# Side chains at the interface with a Phd/YefM antitoxin

A tryptophan sits near the end of a helix in this target, just before the chain runs out into a long loop, and its broad indole ring offers a binder a generous nonpolar surface. The protein is a Phd/YefM antitoxin from a type II toxin-antitoxin system of Actinomycetes. Its designed partner was a 65-residue minibinder.

Target sequence: MKFSDLSRDSKAVAAAADRGPVTITRRDGDELVLMRKAEADADRAGLALAAQIVAVAVSDWPSSFAARLHEPFPWMIFLSDAEQEAFADELVRTARACASVAQFEPLSTVIHAWMSTAQAKAAGWDRTEYVWLDEQVEVERPDGGE

Starting binder sequence: SVDALVAIAKRLAGDRAKEVEYSHAYELDGNTYVVFIKKKTGNRLIFIFDSNMQPVDIEALKKRR

The two are predicted to dock like this:
Amino acid sequence: MKFSDLSRDSKAVAAAADRGPVTITRRDGDELVLMRKAEADADRAGLALAAQIVAVAVSDWPSSFAARLHEPFPWMIFLSDAEQEAFADELVRTARACASVAQFEPLSTVIHAWMSTAQAKAAGWDRTEYVWLDEQVEVERPDGGE
Amino acid sequence: SVDALVAIAKRLAGDRAKEVEYSHAYELDGNTYVVFIKKKTGNRLIFIFDSNMQPVDIEALKKRR
Repeated sequence: MKFSDLSRDSKAVAAAADRGPVTITRRDGDELVLMRKAEADADRAGLALAAQIVAVAVSDWPSSFAARLHEPFPWMIFLSDAEQEAFADELVRTARACASVAQFEPLSTVIHAWMSTAQAKAAGWDRTEYVWLDEQVEVERPDGGE
Repeated sequence: SVDALVAIAKRLAGDRAKEVEYSHAYELDGNTYVVFIKKKTGNRLIFIFDSNMQPVDIEALKKRR
């Protein structure tokens, strides 16, 4: 699409951008891309996350991968040792799956869920008694002839 | 996602997670209720999460209404 189409046919340009990234050509400048903000934000988040994983993977090898993940994810300190290993494993498996289909929202979800776990543990929710419906008891009463 | 909330609830339950099975989830007033069933008794255990995947105390919900 040409840059002039933004003013001459804005509805068609917006509809095209809703279906996927649209390249906007200009006579006197570099090409532009018009895309949904949510898509651009997800792509940026995915790239930032991929860079973090690479940085951890190339870090000094005297420590485990899970231990090195504390730099980008310092909230891991509130997780147990077993939970830290589970997070590291799920992070890698999910990252590989996301890369295979070029969809990174699942990776963001995994990270958010583990961070939410760590936040809740820091606030003491792993030690808080939730309200339970401990019994489903139907009590049969005799006739009111007492 | 519900799967993420189920995972969070099980982590917060710790060893008690072995005593329950996931049953279902539903949304009410912007919160997600994740229902587990105790294997031995059939009783329900309910975890409540807000839109940020953070636990919500049912007593705090009652006081705010």

All structures here were computed, and every change in binding reflects a prediction of the interface rather than a measurement.

That tryptophan was the target's Trp125. In the starting model, the binder's first helix lay against the target helix carrying Ala113, Thr117 and Ala120, while a binder loop, residues 52 to 55, ran from the target's His112 to Trp125. The binder's strands met the target's loop around Tyr130, Trp132 and Asp134. Each step edited the working design, meaning the best binder so far, and was judged against it.

## The binder's loop and its flanking strands

The first step changed Gln54 to Asn, and predicted engagement of the target persisted essentially unchanged. In the binder's loop, Gln54 had hydrogen-bonded to the target's Ser116 and Gln119. Asparagine carries the same amide on a shorter arm, and it only grazed them. A salt bridge from the binder's Lys38 to the target's Asp134 also disappeared. These polar contacts apparently contributed little, and the working design stayed as it was.

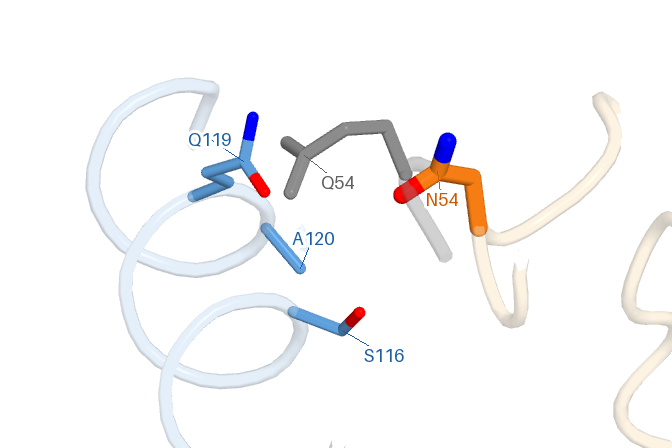
Gln54 to Asn near the target's Ser116, Gln119 and Ala120, with the old side chain in gray, the new one in orange and target residues in blue. In every panel, a dashed line is a polar contact in that particular model; the description keeps to bonds found in a majority of the models.

In the Leu45 to Tyr variant, modeled recognition of the target was intact. This residue in the binder's third strand had rested against the target's Trp132, whereas the larger tyrosine lay against Leu133 and Asp134. The Lys38 bridge went again, as did the contact between the binder's Met53 and the target's Ala113. The flexible target loop seemed to accommodate the ring without rewarding it, and Leu45 was retained.

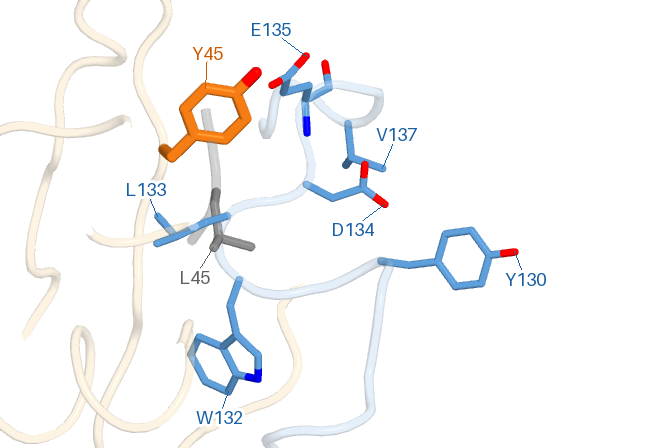
Leu45 to Tyr beside the target's Tyr130, Trp132, Leu133 and Asp134.

When Asp57 to Thr was modeled, the complex was about as stable as before. The aspartate, in the binder's fourth strand, had only brushed the target's Trp125. Threonine settled against both Trp125 and Tyr130. A neutral side chain with a methyl group is a reasonable neighbor for aromatic rings, but the added contact brought no clear benefit and the edit was not kept.

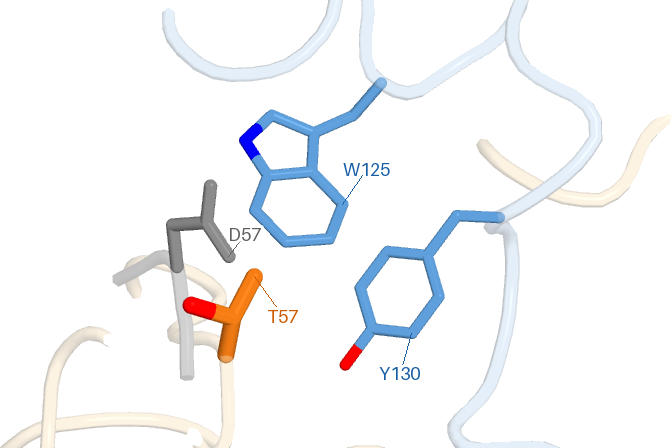
Asp57 to Thr with the target's Trp125 and Tyr130.

The next step paired Phe47 to Ile with Asn52 to Ser, and together they did not appreciably alter predicted affinity. Phe47, in the third strand, had leaned on the target's Tyr130, while isoleucine hardly reached Val131. Asn52 had made a backbone hydrogen bond to the target's His112, while serine merely skimmed Ser116. The binder's Leu45 picked up a contact with the target's Asp134, but Met53 left Ala113 and Gln54 lost its bond to Gln119. Neither original side chain looked essential, though both stayed.

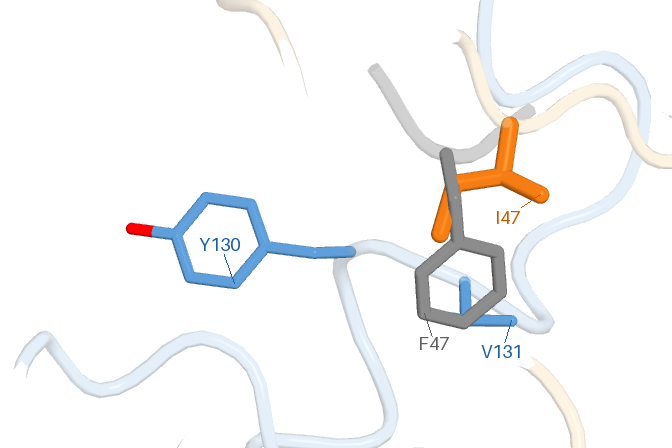
Phe47 to Ile, one of the paired edits, near the target's Tyr130 and Val131.

Per the model, binding after Leu12 to Ile and Arg44 to Lys moved neither up nor down. Leu12, in the first helix, had nestled among the target's Ala120, Trp125 and Asp126, and isoleucine kept Ala120 and Trp125. At position 44, in the third strand, arginine had glanced off the target's Gln136 and lysine did the same at Glu146. Both edits preserved size and character fairly well, which probably explained the even result. Neither was carried forward.

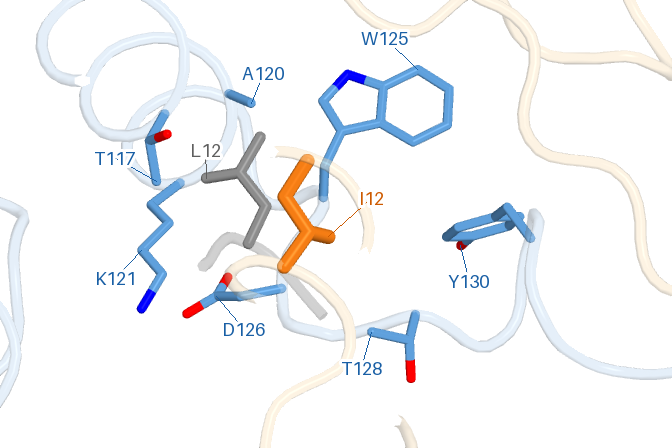
Leu12 to Ile among target residues including Ala120, Trp125 and Asp126.

With Asn52 to Gln, computed engagement of the target held steady. The backbone hydrogen bond to the target's His112 gave way to faint contact with His112 and Ser116, and the binder's Lys38 again lost its bridge. As with serine, this loop position seemed able to give up that bond at little cost. Asn52 remained.

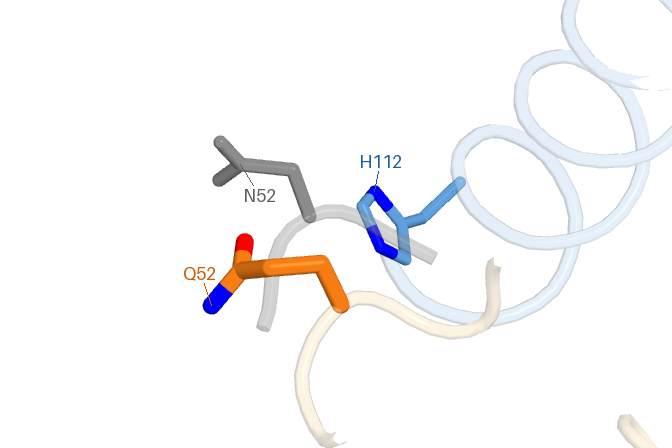
Asn52 to Gln beside the target's His112.

In the Val56 to Leu variant, recognition was predicted to be much the same. Both side chains, at the start of the fourth strand, stayed at the fringe of the target's Trp125, so the extra carbon found little to cover. Elsewhere, the binder's Arg16 and Leu45 gained contact with the target's Tyr130 and the Lys38 bridge was lost. The edit was set aside.

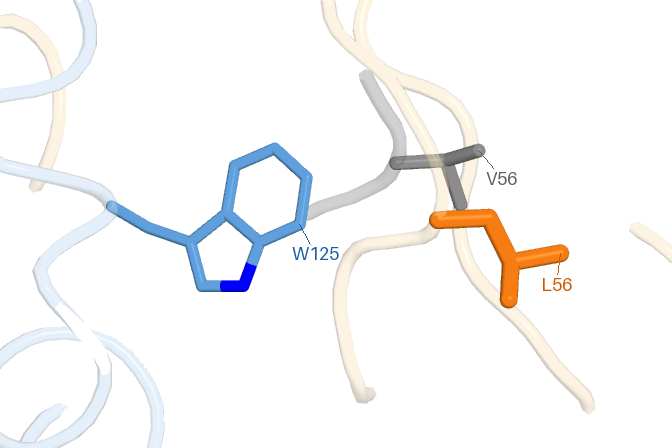
Val56 to Leu next to the target's Trp125.

Modeling Asn52 to Asp left the stability of the complex effectively unaffected. Aspartate kept the backbone hydrogen bond to the target's His112 and added one to Ser116. The binder's Ile58 met the target's Leu133, while the Lys38 bridge dropped out. Position 52 had now accepted small, longer and charged polar residues, suggesting that side-chain identity mattered little there. The starting sequence was still the working design.

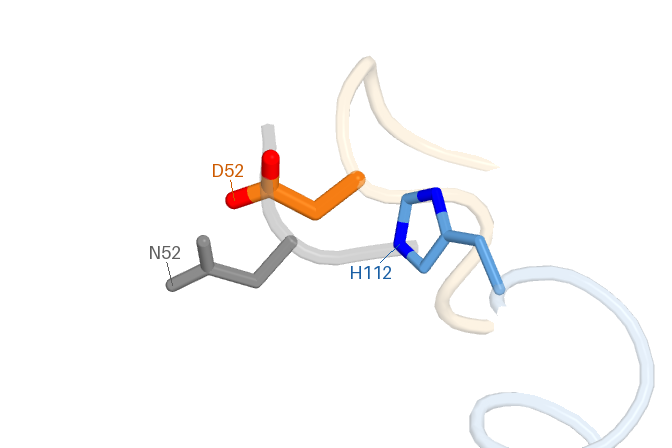
Asn52 to Asp beside the target's His112.

## The first helix and the third strand

Within the binder, the Leu12 to Phe edit sharply decreased predicted affinity. Leucine had fitted against the target's Ala120, Trp125 and Asp126, but with phenylalanine the model could not place the binder reliably, so there were no new contacts to interpret. Since isoleucine had been tolerated, a plausible inference was that a wide, rigid ring did not fit a space suited to aliphatic chains. Leu12 stayed.

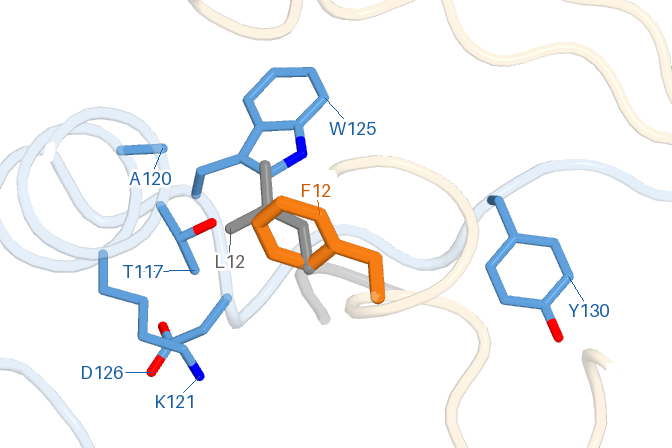
Leu12 to Phe with nearby target residues including Thr117, Ala120, Trp125 and Asp126.

After Arg44 to Glu and Phe47 to His, modeled binding stayed level with the working design. Glutamate made only passing contact with the target's Trp132, much as arginine had with Gln136, so the charge reversal came at a loosely engaged position. Histidine preserved phenylalanine's contact with the target's Tyr130, as another flat ring might be expected to do. The pair was not adopted.

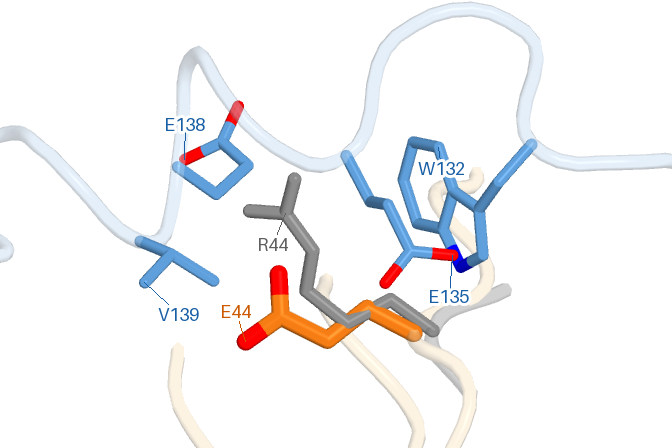
Arg44 to Glu, with the old binder laid onto the new pose, near the target's Trp132, Glu135, Glu138 and Val139.

Predicted engagement of the target by the Ala4 to Phe variant intensified. Near the start of the first helix, alanine had scarcely reached the target's Thr109 and Ala113. Phenylalanine lay across Thr109, Val110 and Ala113, whose methyl groups make a good nonpolar bed for a ring. The binder's Leu45 also gained contact with the target's Tyr130.

The gain came despite the loss of salt bridges from the binder's Arg11 to the target's Glu90 and from Lys38 to Asp134, along with Gln54's bond to the Ser116 backbone. Covering the nonpolar patch apparently outweighed them. The Phe4 variant became the working design.

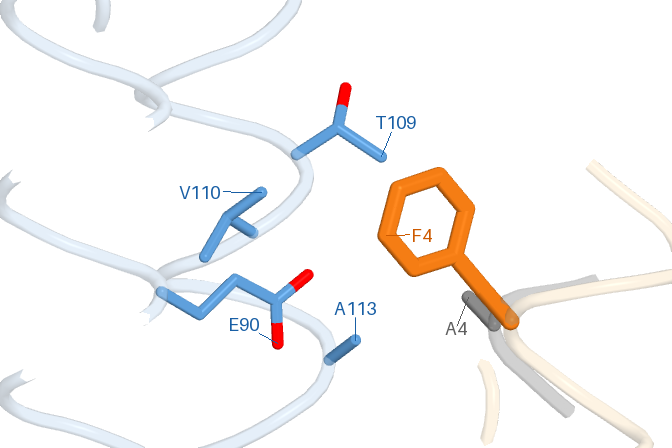
Ala4 to Phe with the target's Glu90, Thr109, Val110 and Ala113.

In the Arg44 to Asn variant, predicted recognition was far poorer. In the new working design, the backbone of Arg44 had hydrogen-bonded to the backbone of the target's Leu133. With asparagine, no trustworthy arrangement of the complex emerged. Lysine and glutamate had been tolerated, although in paired edits and before Phe4, so loss of positive charge was an unconvincing explanation. Asparagine is shorter than these and less suited to strands, and it may have disturbed the backbone pairing. Arg44 was kept.

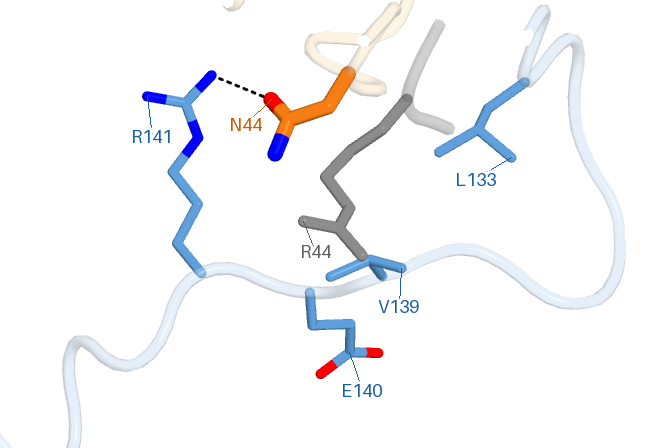
Arg44 to Asn near the target's Leu133, Val139, Glu140 and Arg141.

When Phe4 to Ile and Ile8 to Leu were modeled together, the complex was destabilized. Isoleucine at position 4 lost the target's Val110 and only brushed Thr109 and Ala113. A helical turn away, Ile8 had sat firmly against Ala113, while leucine made just light contact with Ala113, Ser116 and Thr117.

The binder's Asn52 also lost its backbone bond to His112, and Gln54 drew away from Ser116. New contacts from the binder's Tyr26 and Leu28 to the target's Pro142 and Glu140 did not compensate. Looser helix packing was the likely cause, though the cost could not be divided between the edits. Both were discarded.

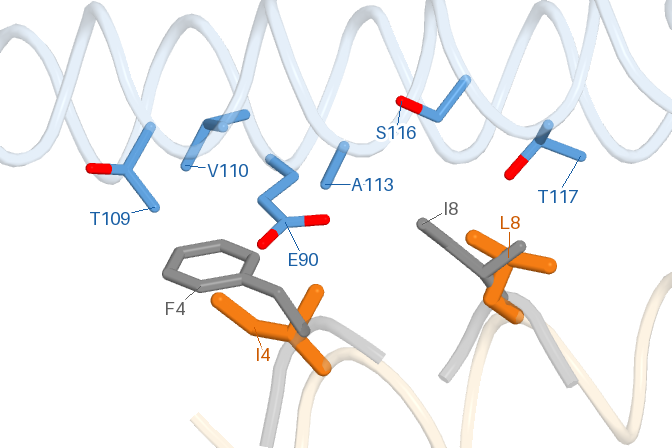
Phe4 to Ile and Ile8 to Leu facing target residues including Thr109, Val110, Ala113 and Thr117.

## Around the target's tryptophans and the fourth strand

The combination of Pro55 to Leu and Asp57 to Trp greatly increased the binder's predicted affinity. Leucine kept proline's contacts with the target's Ala120 and Trp125, using a longer side chain and a freer backbone. Asp57 had by now been resting against Trp125, and tryptophan kept that partner while reaching the target's Arg141. An indole suits both an aromatic neighbor and arginine's flat, charged end.

The whole binder shifted. Its Arg11 regained the bridge to the target's Glu90, Ala13 met Trp132, and Lys38 bonded to the Val131 backbone. Meanwhile, Leu12 left Trp125, and Leu45 and Phe47 left Tyr130. Better nonpolar cover around Trp125 was a reasonable interpretation, but neither edit was tested alone. Both entered the working design.

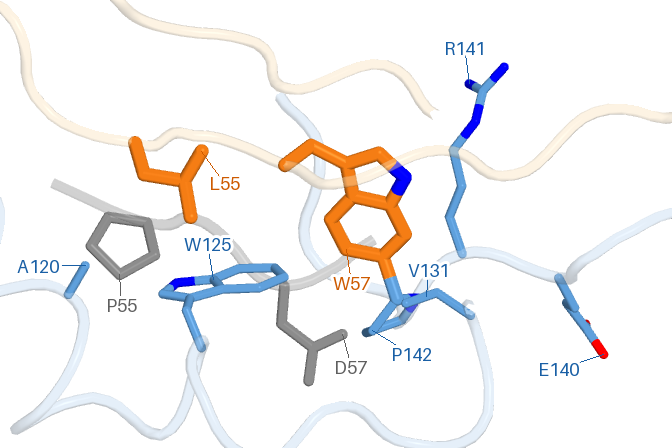
Pro55 to Leu and Asp57 to Trp with target residues including Ala120, Trp125 and Arg141.

Per the model, Leu12 to Met left binding about where it was. In the shifted pose, leucine had contacted only the target's Ala120, whereas flexible methionine also reached Thr117, Lys121, Trp125 and Asp126. The binder's Arg11 lost its bridge to Glu90. The result fitted the idea that position 12 accepted aliphatic chains, and showed that wider contact need not improve a prediction. Leucine stayed.

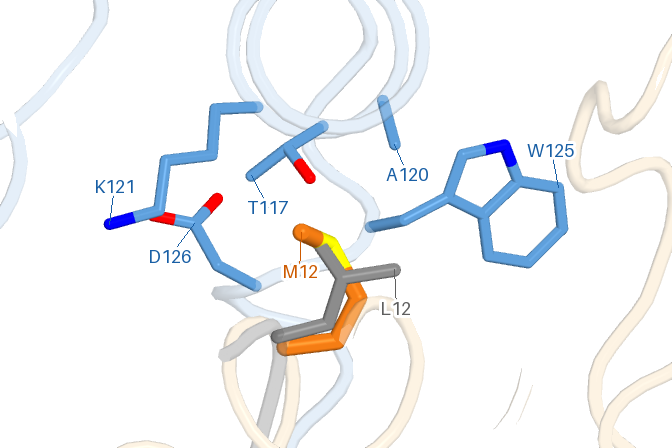
Leu12 to Met among the target's Thr117, Ala120, Lys121, Trp125 and Asp126.

With Glu59 to Ile, predicted engagement of the target grew stronger. Neither side chain at this fourth-strand position made lasting contact with the target, so direct contacts did not explain the gain. The binder shifted again, and its Arg16 exchanged a salt bridge to the target's Glu129 and contact with Trp132 for hydrogen bonds to Tyr130 and the backbones of Asp126 and Thr128. The binder's Ala13 also left Trp132.

Isoleucine favors strands and may have steadied this one. Removing a negative charge might also have helped beside such an acidic target loop. Ile59 was carried forward.

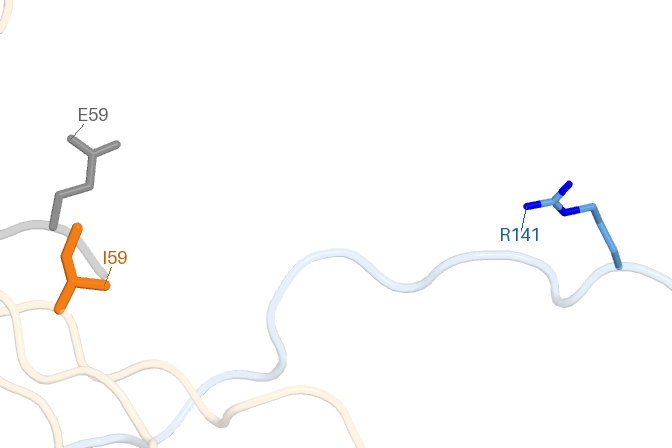
Glu59 to Ile with the target's Arg141.

In the Ala60 to Lys variant, modeled recognition was much poorer. Ala60, in the fourth strand, had tucked against the target's Trp132 and formed a backbone-to-backbone hydrogen bond with Leu133. Lysine only skimmed Val131, Trp132, Leu133 and Val137. The binder's Lys62 lost its own backbone bond and contact with Leu133, and Arg44 lost a salt bridge to the target's Glu135. The long side chain probably held the two backbones apart, and the edit was dropped.

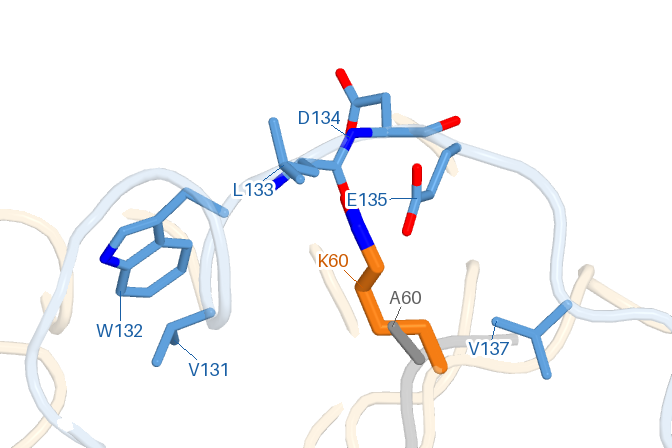
Ala60 to Lys, with the old binder laid onto the new pose, along the target's Val131, Trp132, Leu133 and Val137.

When Ala60 to Phe was modeled, the complex was strongly destabilized. Alanine's contact with the target's Trp132 and backbone bond to Leu133 gave way to slight contact with Val131 and Val137. The binder moved, and its Arg16 lost the hydrogen bonds to Asp126, Thr128 and Tyr130. New contacts from the binder's Ala13 and Arg16 to Trp132, and from Leu45 to Val131, did not make up for it. Since charged and nonpolar replacements both fared badly, bulk was the likely problem. Ala60 remained.

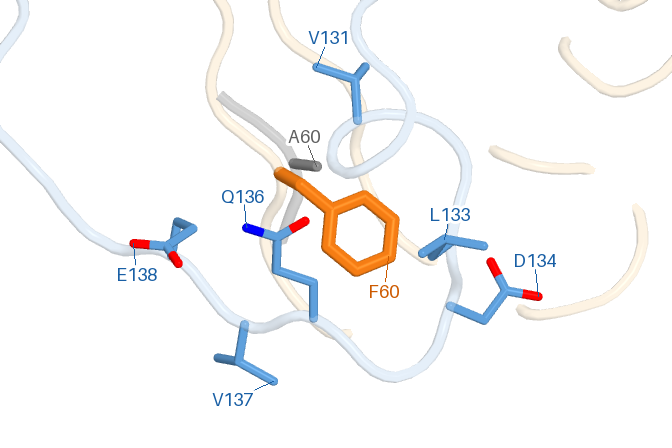
Ala60 to Phe, with the old binder laid onto the new pose, near the target's Val131, Leu133, Asp134 and Val137.

## The assembled interface

The best design overall carried Ala4 to Phe, Pro55 to Leu, Asp57 to Trp and Glu59 to Ile. It was predicted to bind far better than the starting binder, and its interface was modeled with confidence.

Final binder sequence: SVDFLVAIAKRLAGDRAKEVEYSHAYELDGNTYVVFIKKKTGNRLIFIFDSNMQLVWIIALKKRR

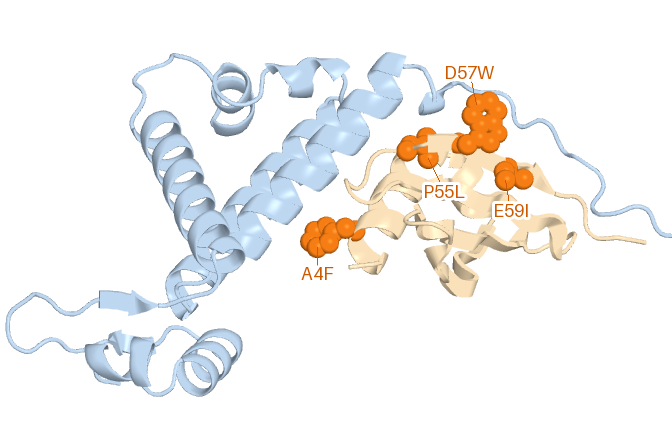
The whole final complex, with the target in pale blue, the binder in pale orange and the side chains that differ from the start as orange spheres.

Along the target's helix, the predictions favored an aromatic ring at binder position 4 over Thr109, Val110 and Ala113, with Ile8 beside it and Arg11 against the target's Trp114 and Thr117. Binder position 12, facing Ala120, suited leucine, isoleucine or methionine. Around the target's Trp125, the favored combination was the binder's Leu55 and Trp57, with Ile58 alongside and Ile59 apparently helping indirectly.

Along the target's loop, the predictions favored close backbone pairing of the binder's Ala60 and Lys62 with Leu133, a long side chain at position 44, and Arg16 bonding to the stretch from Asp126 to Tyr130. The polar residues at binder positions 52 and 54 were forgiving, and the salt bridges to the target's Glu90 and Asp134 appeared dispensable. The choices to avoid, by these predictions, were phenylalanine at binder position 12, asparagine at 44, the pairing of Ile4 with Leu8, and a bulky side chain at 60.